# Nanobody substitutions against a DUF6705 protein

The target is a DUF6705 domain-containing protein from Weeksellaceae.

Target sequence: MKKIILLIIVNIFLSCNAQEYPLRTYGIEFPKDSYLKDTTNELSQYEGVWKATWSNKTIFITLKKIKYYKDFLDSRAYYADILIGKFKVSDNNGNILFDNTNIIDDKAKIKGTNFGKSDNKYSLFYIDRDLCGITGDIIINFIDSAKTKLQWIYSKDTNWIDTDCFYYDKPASERPDPLPYNIIFTKQ

Starting nanobody, numbered sequentially along the chain: QVQLQESGGGLVQAGGSLRLSCAASGSIYGIIFVGWYRQAPGKEREFVAGILLDGLEKYADSVKGRFTISRDNAKNTVYLQMNSLKPEDTAVYYCAVQKGGGTFSLSRLPKDMDYWGQGTQVTVSS

In silico complex, binder last:
Amino acid sequence: MKKIILLIIVNIFLSCNAQEYPLRTYGIEFPKDSYLKDTTNELSQYEGVWKATWSNKTIFITLKKIKYYKDFLDSRAYYADILIGKFKVSDNNGNILFDNTNIIDDKAKIKGTNFGKSDNKYSLFYIDRDLCGITGDIIINFIDSAKTKLQWIYSKDTNWIDTDCFYYDKPASERPDPLPYNIIFTKQ
Amino acid sequence: QVQLQESGGGLVQAGGSLRLSCAASGSIYGIIFVGWYRQAPGKEREFVAGILLDGLEKYADSVKGRFTISRDNAKNTVYLQMNSLKPEDTAVYYCAVQKGGGTFSLSRLPKDMDYWGQGTQVTVSS
Repeated sequence: MKKIILLIIVNIFLSCNAQEYPLRTYGIEFPKDSYLKDTTNELSQYEGVWKATWSNKTIFITLKKIKYYKDFLDSRAYYADILIGKFKVSDNNGNILFDNTNIIDDKAKIKGTNFGKSDNKYSLFYIDRDLCGITGDIIINFIDSAKTKLQWIYSKDTNWIDTDCFYYDKPASERPDPLPYNIIFTKQ
Repeated sequence: QVQLQESGGGLVQAGGSLRLSCAASGSIYGIIFVGWYRQAPGKEREFVAGILLDGLEKYADSVKGRFTISRDNAKNTVYLQMNSLKPEDTAVYYCAVQKGGGTFSLSRLPKDMDYWGQGTQVTVSS
């Protein structure tokens, strides 16, 4: 009995460290510094370089899984596996229009939030500090069994800009708009 | 559900300062944006200041340089420091949040906020 109690106490102390939960642990209370981990490698299937073309532009997006600390307005802060996205956009002449492929992971302009409960689609959030705080929602899912085709739906925020913005006085057709709205990406 | 409780409103002379607080409770996971909005009598509710989960701060032109938004994540609380107050700042001030993973467009418009506080009155006398 004393040896069993000691083993139980040791296991309790070991389990008081950061605990791991499945990535799809919505609405469950868990300890601070827990880790919502991609244990089934569902996010890993999205990783890689993805290409699309539209409106005389070509985009390459690199999707990468990272362990991210979520503490925004949340006293029970925790780790989660998320995708981040870094992108390069060029025109048909090869001129680079936008390139954030060298930004550090913590400052990636595209960061994942969660899988939807009912539709199994993955949501990401776009924030571009270099473009006066353009924001929007991105929803992605595979459309083929080989997971080489990615449906991409981007809903740009109708964000207002202030007079400090470098394109404040420009018409909509001349304002920067780096991302496609509704397109299929192909894995490279 | 998220509950939001504002505090710190009151009566102040023009040129004075106030600090508003908004404490969040309930199901607060997944918040991606918190903002302050205000509504003067007979006017539409309008954006004042907000902060995104990556720390990007946004301000209405009318308050830029006078108001500062901040947060204490460990207390689930957001603050609005209001300096150099003017009579036109008189309004009910509301705290609001958005959660990620929804089907709504990410905008700063009142219609796109998921949860609202009950508001706190700020009155600036001339």

All structures here are computed, and every binding outcome is predicted from their interfaces rather than measured.

## Candidate 1

Compared with the starting nanobody, the first reference, does Gly30Asp improve predicted binding?

Prediction: No, binding is on a par. In CDR1, glycine has no stable contact, while aspartate forms a salt bridge with target Lys70 and a hydrogen bond to Tyr78. Lost framework hydrogen bonds to target Ser75 may offset this. The reference stays.

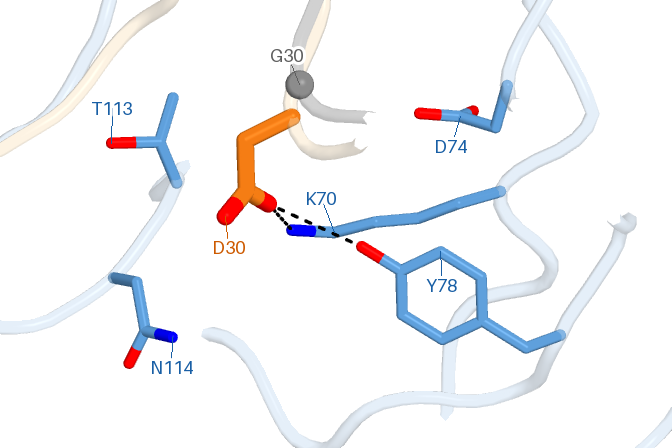
Gly30Asp near target Lys70 and Tyr78, with the old side chain gray, the new one orange and target residues blue. The close-ups each come from a single predicted structure, whose polar contacts are dashed; some don't hold up in repeat predictions, and the text doesn't count them.

## Candidate 2

Would Ile51Phe/Asp54Glu be expected to mature affinity?

Prediction: No, it erodes affinity. Either residue at CDR2 position 51 packs against target Phe72. The longer glutamate trades Asp54's salt bridge with target Arg129 for one with Lys111, and framework Asn73 loses packing against target Phe72 and Leu73. Either substitution could be responsible.

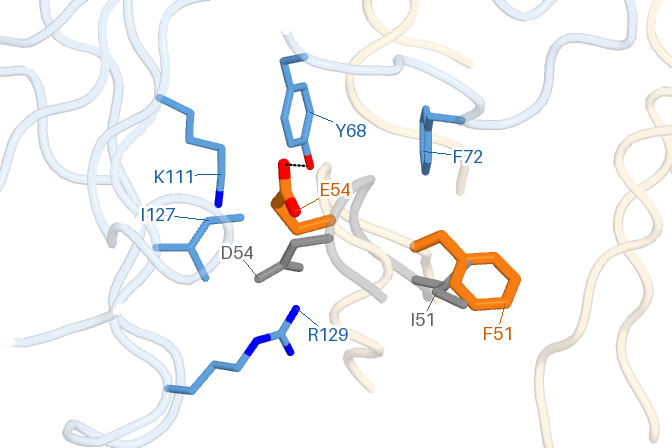
Ile51Phe/Asp54Glu with target Phe72, Lys111 and Arg129.

## Candidate 3

Does Asp54Asn/Gly102Leu/Phe104Tyr/Ser107Tyr lose predicted affinity?

Prediction: Yes, a great deal is lost. The complex cannot be modelled reliably, so the new contacts are unknown. Asparagine lacks the charge that pairs with target Arg129, and the three CDR3 substitutions add bulk where contact was minimal. Either might contribute.

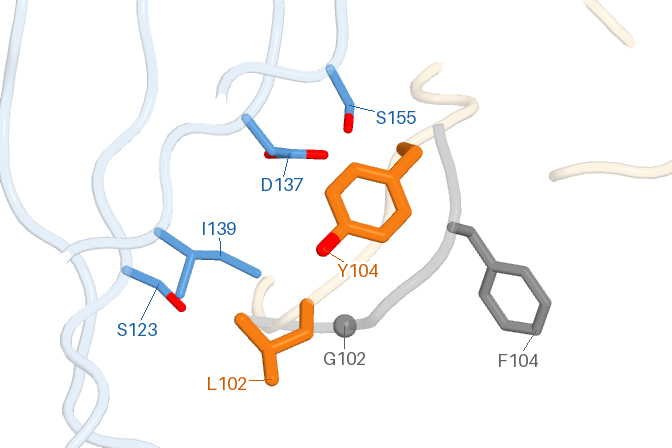
Phe104Tyr and Gly102Leu near target Ser123, Asp137 and Ile139.

## Candidate 4

Against the reference, does Ile28Leu/Ile31Arg/Phe33Leu/Gly101Leu improve predicted binding?

Prediction: No, binding declines sharply. In CDR1, position 28 shifts from target Asp74 to Leu73, and Arg31 gives up isoleucine's packing against target Phe72 and Leu73. A charged side chain plausibly suits that hydrophobic patch poorly, though its effect is not isolated. Neither Leu33 nor CDR3 Leu101 finds a lasting partner.

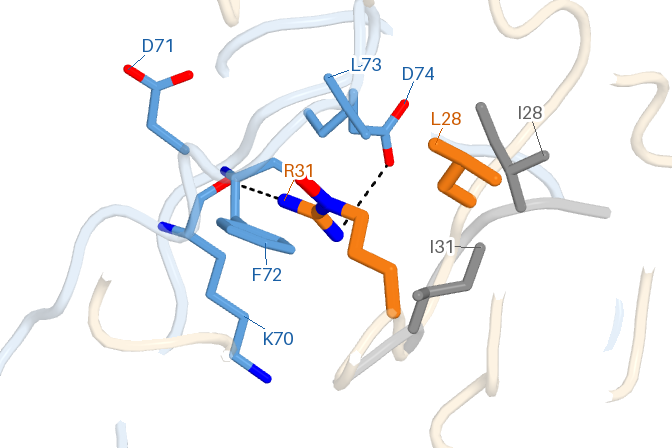
Ile31Arg and Ile28Leu beside target Phe72, Leu73 and Asp74.

## Candidate 5

Would Gly55Asp/Gly102Asp count as affinity-maturing in the model?

Prediction: No, affinity stays flat. CDR3 Asp102 forms a salt bridge with target Lys117 where glycine had no partner, while CDR2 Asp55, like glycine, only grazes the target. An exposed ion pair may gain little over contact with water. The reference stays.

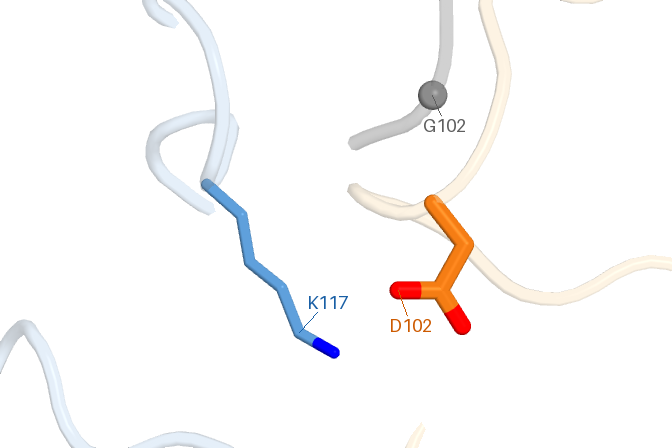
Gly102Asp near target Lys117, with the old binder laid onto the new pose.

## Candidate 6

Is Asp54Ser/Leu56Tyr/Gly101Asp/Leu106Ile expected to lose affinity?

Prediction: Yes, the loss is large. No trustworthy pose emerges. In the reference, Asp54 and Leu56 engage target Arg129, and CDR3 Leu106 rests on target Phe125. Serine cannot keep Asp54's salt bridge, but that is only one possible cause.

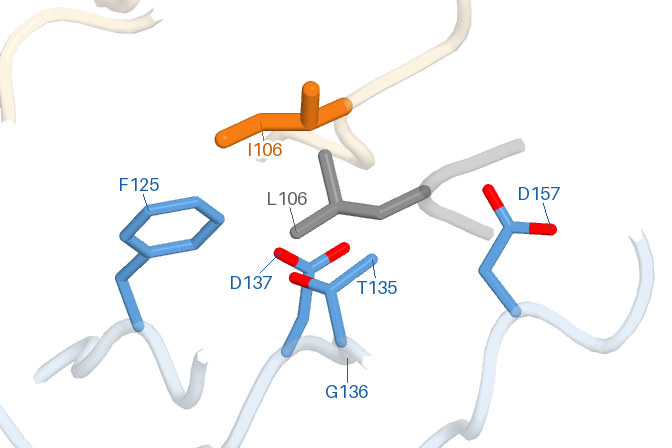
Leu106Ile near target Phe125, Thr135 and Asp137.

## Candidate 7

Does Tyr29Ser/Ser105Phe bind better than the reference in the model?

Prediction: Yes, binding improves. In CDR1, tyrosine's packing against target Gly27 gives way to serine's hydrogen bonds with Glu29 and Asp74, acidic partners suited to a small hydroxyl group. CDR3 position 105, previously in marginal contact, gains a backbone hydrogen bond to target Asp137. Their separate effects are unknown, and both enter the reference.

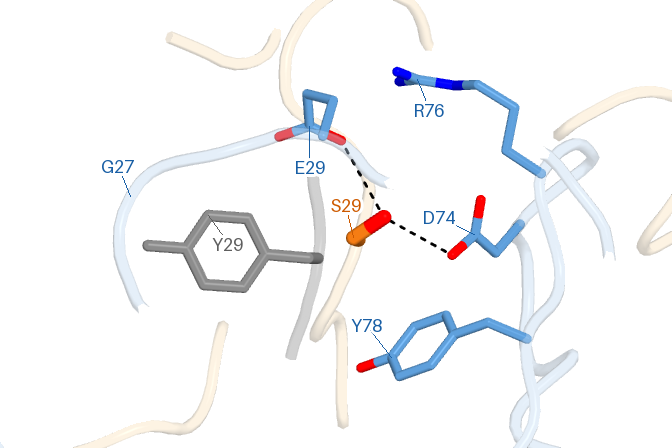
Tyr29Ser beside target Gly27, Glu29 and Asp74.

## Candidate 8

Would Ile51Phe alone be expected to mature affinity?

Prediction: No, it erodes affinity. Both side chains pack against target Phe72, but framework Asn73 loses contacts with target Asp71 and Asp74. In this setting, the larger ring may nudge that target loop aside.

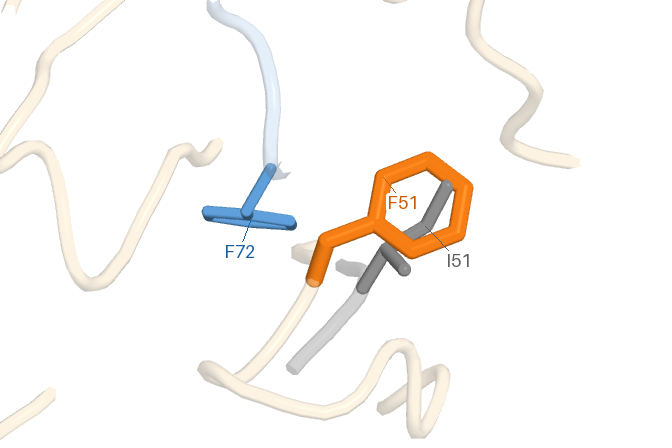
Ile51Phe against target Phe72.

## Candidate 9

Does Leu53Val lose predicted affinity?

Prediction: No, it gains affinity. The smaller CDR2 side chain keeps leucine's packing against target Phe72 and Phe125, and binder Phe105 now rests on target Ser155. Valine may fit these aromatic rings better, although the contacts alone do not establish why. Val53 joins the reference.

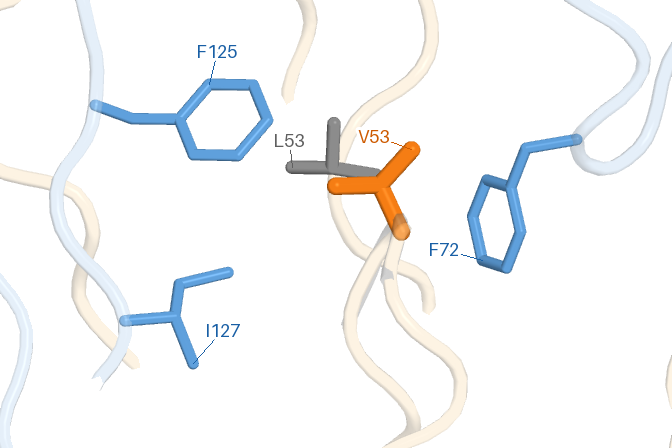
Leu53Val with target Phe72 and Phe125.

## Candidate 10

Compared with the reference, does Leu56Tyr improve predicted binding?

Prediction: No, binding is comparable. Tyrosine retains this CDR2 position's packing against target Arg129 and Gly133 and adds Cys132, while binder Leu106 loses target Ile127. The site seems to tolerate a ring without rewarding it. Leu56 stays.

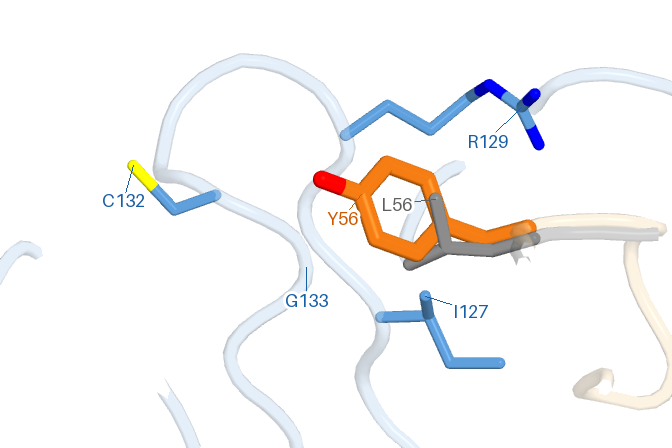
Leu56Tyr beside target Arg129, Cys132 and Gly133.

## Candidate 11

Is Ile31Tyr/Thr103Val/Phe104Leu/Phe105Leu modelled as affinity-maturing?

Prediction: No, it erodes affinity. Tyr31 only brushes target Phe72, losing isoleucine's hydrophobic packing. In CDR3, position 103 remains unengaged and Leu104 reaches target Ile139, but Leu105 loses phenylalanine's contacts with target Asp137, Ser155 and Lys156. The losses at 31 and 105 plausibly outweigh the gain.

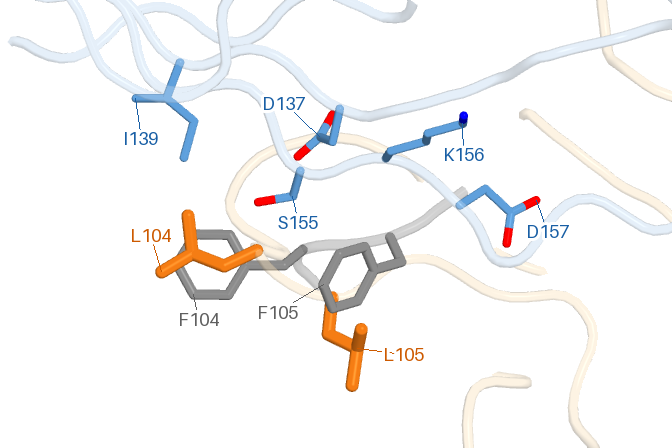
Phe105Leu and Phe104Leu near target Asp137, Ile139 and Ser155.

## Candidate 12

Does Ile28Val/Leu52Ser/Gly101Trp/Phe105Asn lose predicted affinity?

Prediction: Yes, affinity is lost. Val28 still packs against target Asp74, and Trp101 finds no stable partner. CDR2 Ser52 gives up leucine's packing against target Ile127 and Trp160, while Asn105 loses phenylalanine's contacts. These smaller, polar replacements are likely contributors.

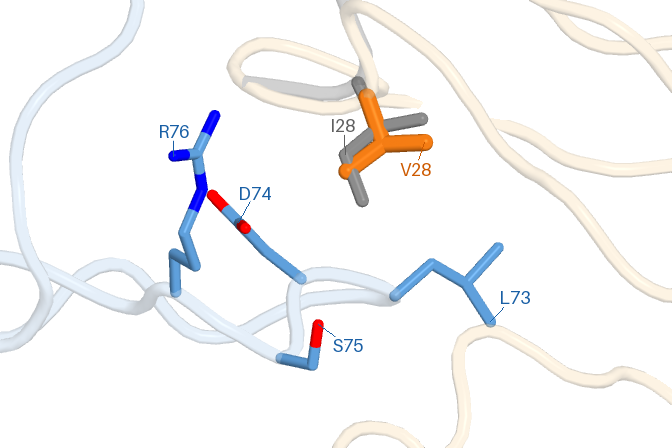
Ile28Val beside target Leu73 and Asp74.

## Candidate 13

Does Ile28Phe/Gly55Phe improve predicted binding over the reference?

Prediction: No, binding declines steeply. Phe55 gains packing against target Phe72, but Phe28 only skims target Asp74, where isoleucine packed. Binder Ser29 loses its hydrogen bond to that aspartate, and Leu52 loses target Ile127. Either ring may disturb its loop.

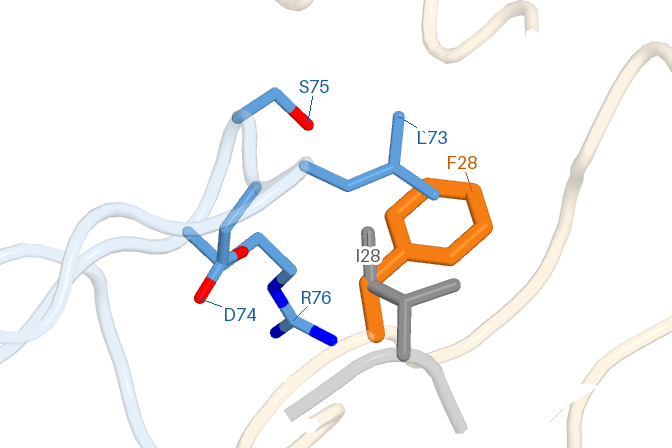
Ile28Phe near target Leu73 and Asp74.

## Candidate 14

Would Gly30Asp/Ile51Phe/Gly100Leu/Leu106Ile be expected to mature affinity?

Prediction: Yes, it matures affinity. Asp30 hydrogen-bonds to target Tyr78, and Phe51 keeps the contact with target Phe72. In CDR3, Leu100 packs against target Thr113 and Phe125, which glycine did not reach. Ile106 keeps target Ile127, adds Phe125, and trades backbone hydrogen bonds with Thr135 and Asp137 for one with Trp160.

Alone in earlier references, Gly30Asp was neutral and Ile51Phe unfavorable, so the CDR3 packing may drive the gain, though neither substitution there is isolated. All four enter the reference.

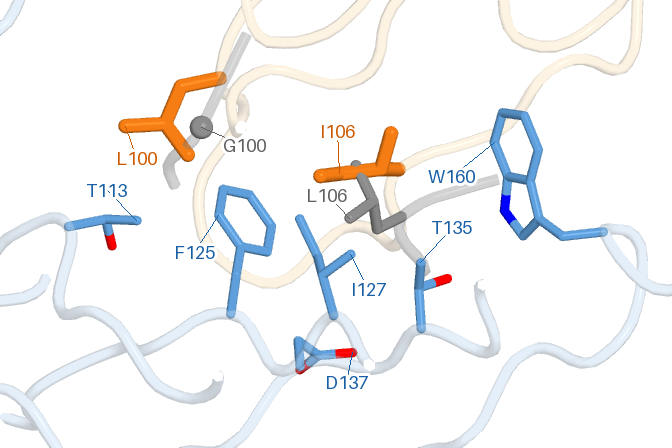
Leu106Ile and Gly100Leu with target Thr113, Phe125, Ile127 and Trp160.

## Candidate 15

Does Val53Leu/Leu100Gly/Phe105Asn/Leu109Ile lose predicted affinity?

Prediction: Yes, affinity falls sharply. Leu53 adds contact with target Phe125, yet leucine already fared worse than valine here. Gly100 forfeits packing against target Thr113 and Phe125, while Asn105 and Ile109 loosen contact with target Ser155 and Asn159, respectively. Reduced CDR3 packing probably contributes.

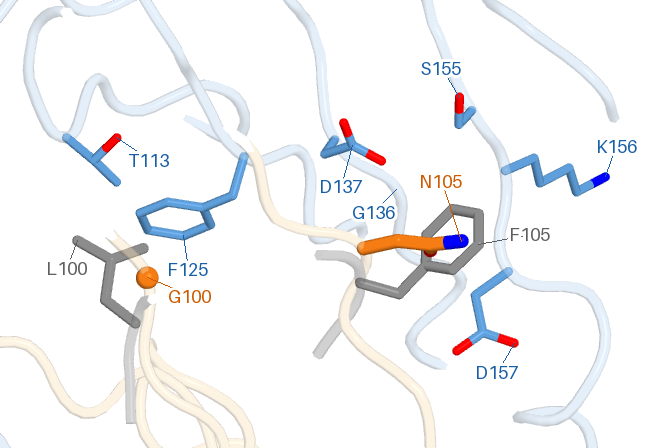
Phe105Asn and Leu100Gly near target Thr113, Phe125 and Ser155.

## What the predictions favor

The best design is candidate 14, carrying Tyr29Ser/Gly30Asp/Ile51Phe/Leu53Val/Gly100Leu/Ser105Phe/Leu106Ile. Its interface is modelled with confidence, and it is predicted to bind far better than the starting nanobody.

Final sequence: QVQLQESGGGLVQAGGSLRLSCAASGSISDIIFVGWYRQAPGKEREFVAGFLVDGLEKYADSVKGRFTISRDNAKNTVYLQMNSLKPEDTAVYYCAVQKLGGTFFISRLPKDMDYWGQGTQVTVSS

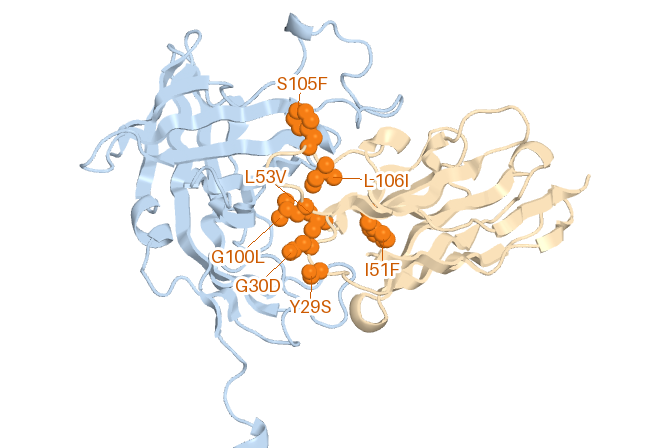
The final complex, with the target pale blue, the binder pale orange and side chains that differ from the start as orange spheres.

The predictions favor hydrophobic packing, generally from modest-sized side chains. Binder Ile31, Val34, Phe51 and Val53 cover the target's Phe72/Leu73 patch, while Ile32, Leu52, Leu100 and Ile106 cover its Phe125/Ile127 patch. Binder Phe33 and Leu52 meet target Trp160, and Phe105 rests on target Ser155. Valine outperforms leucine at 53, whereas phenylalanine at 51 appears in an improved design only alongside other substitutions.

Polar partners complete the interface. Binder Ser29 hydrogen-bonds to target Glu29, Asp54 pairs with target Arg129, and Lys58 and Arg108 pair with target Asp162. Framework Asn73 and Asn76 hydrogen-bond to the target loop spanning Asp71 to Ser75.

Candidates that replace binder Ile28, Ile31, Leu52, Asp54, Gly101 or Phe105 all fare worse, so these residues seem worth keeping, although none is tested alone. The predictions also caution against adding bulk or a salt bridge for its own sake, since an extra contact often brings no gain.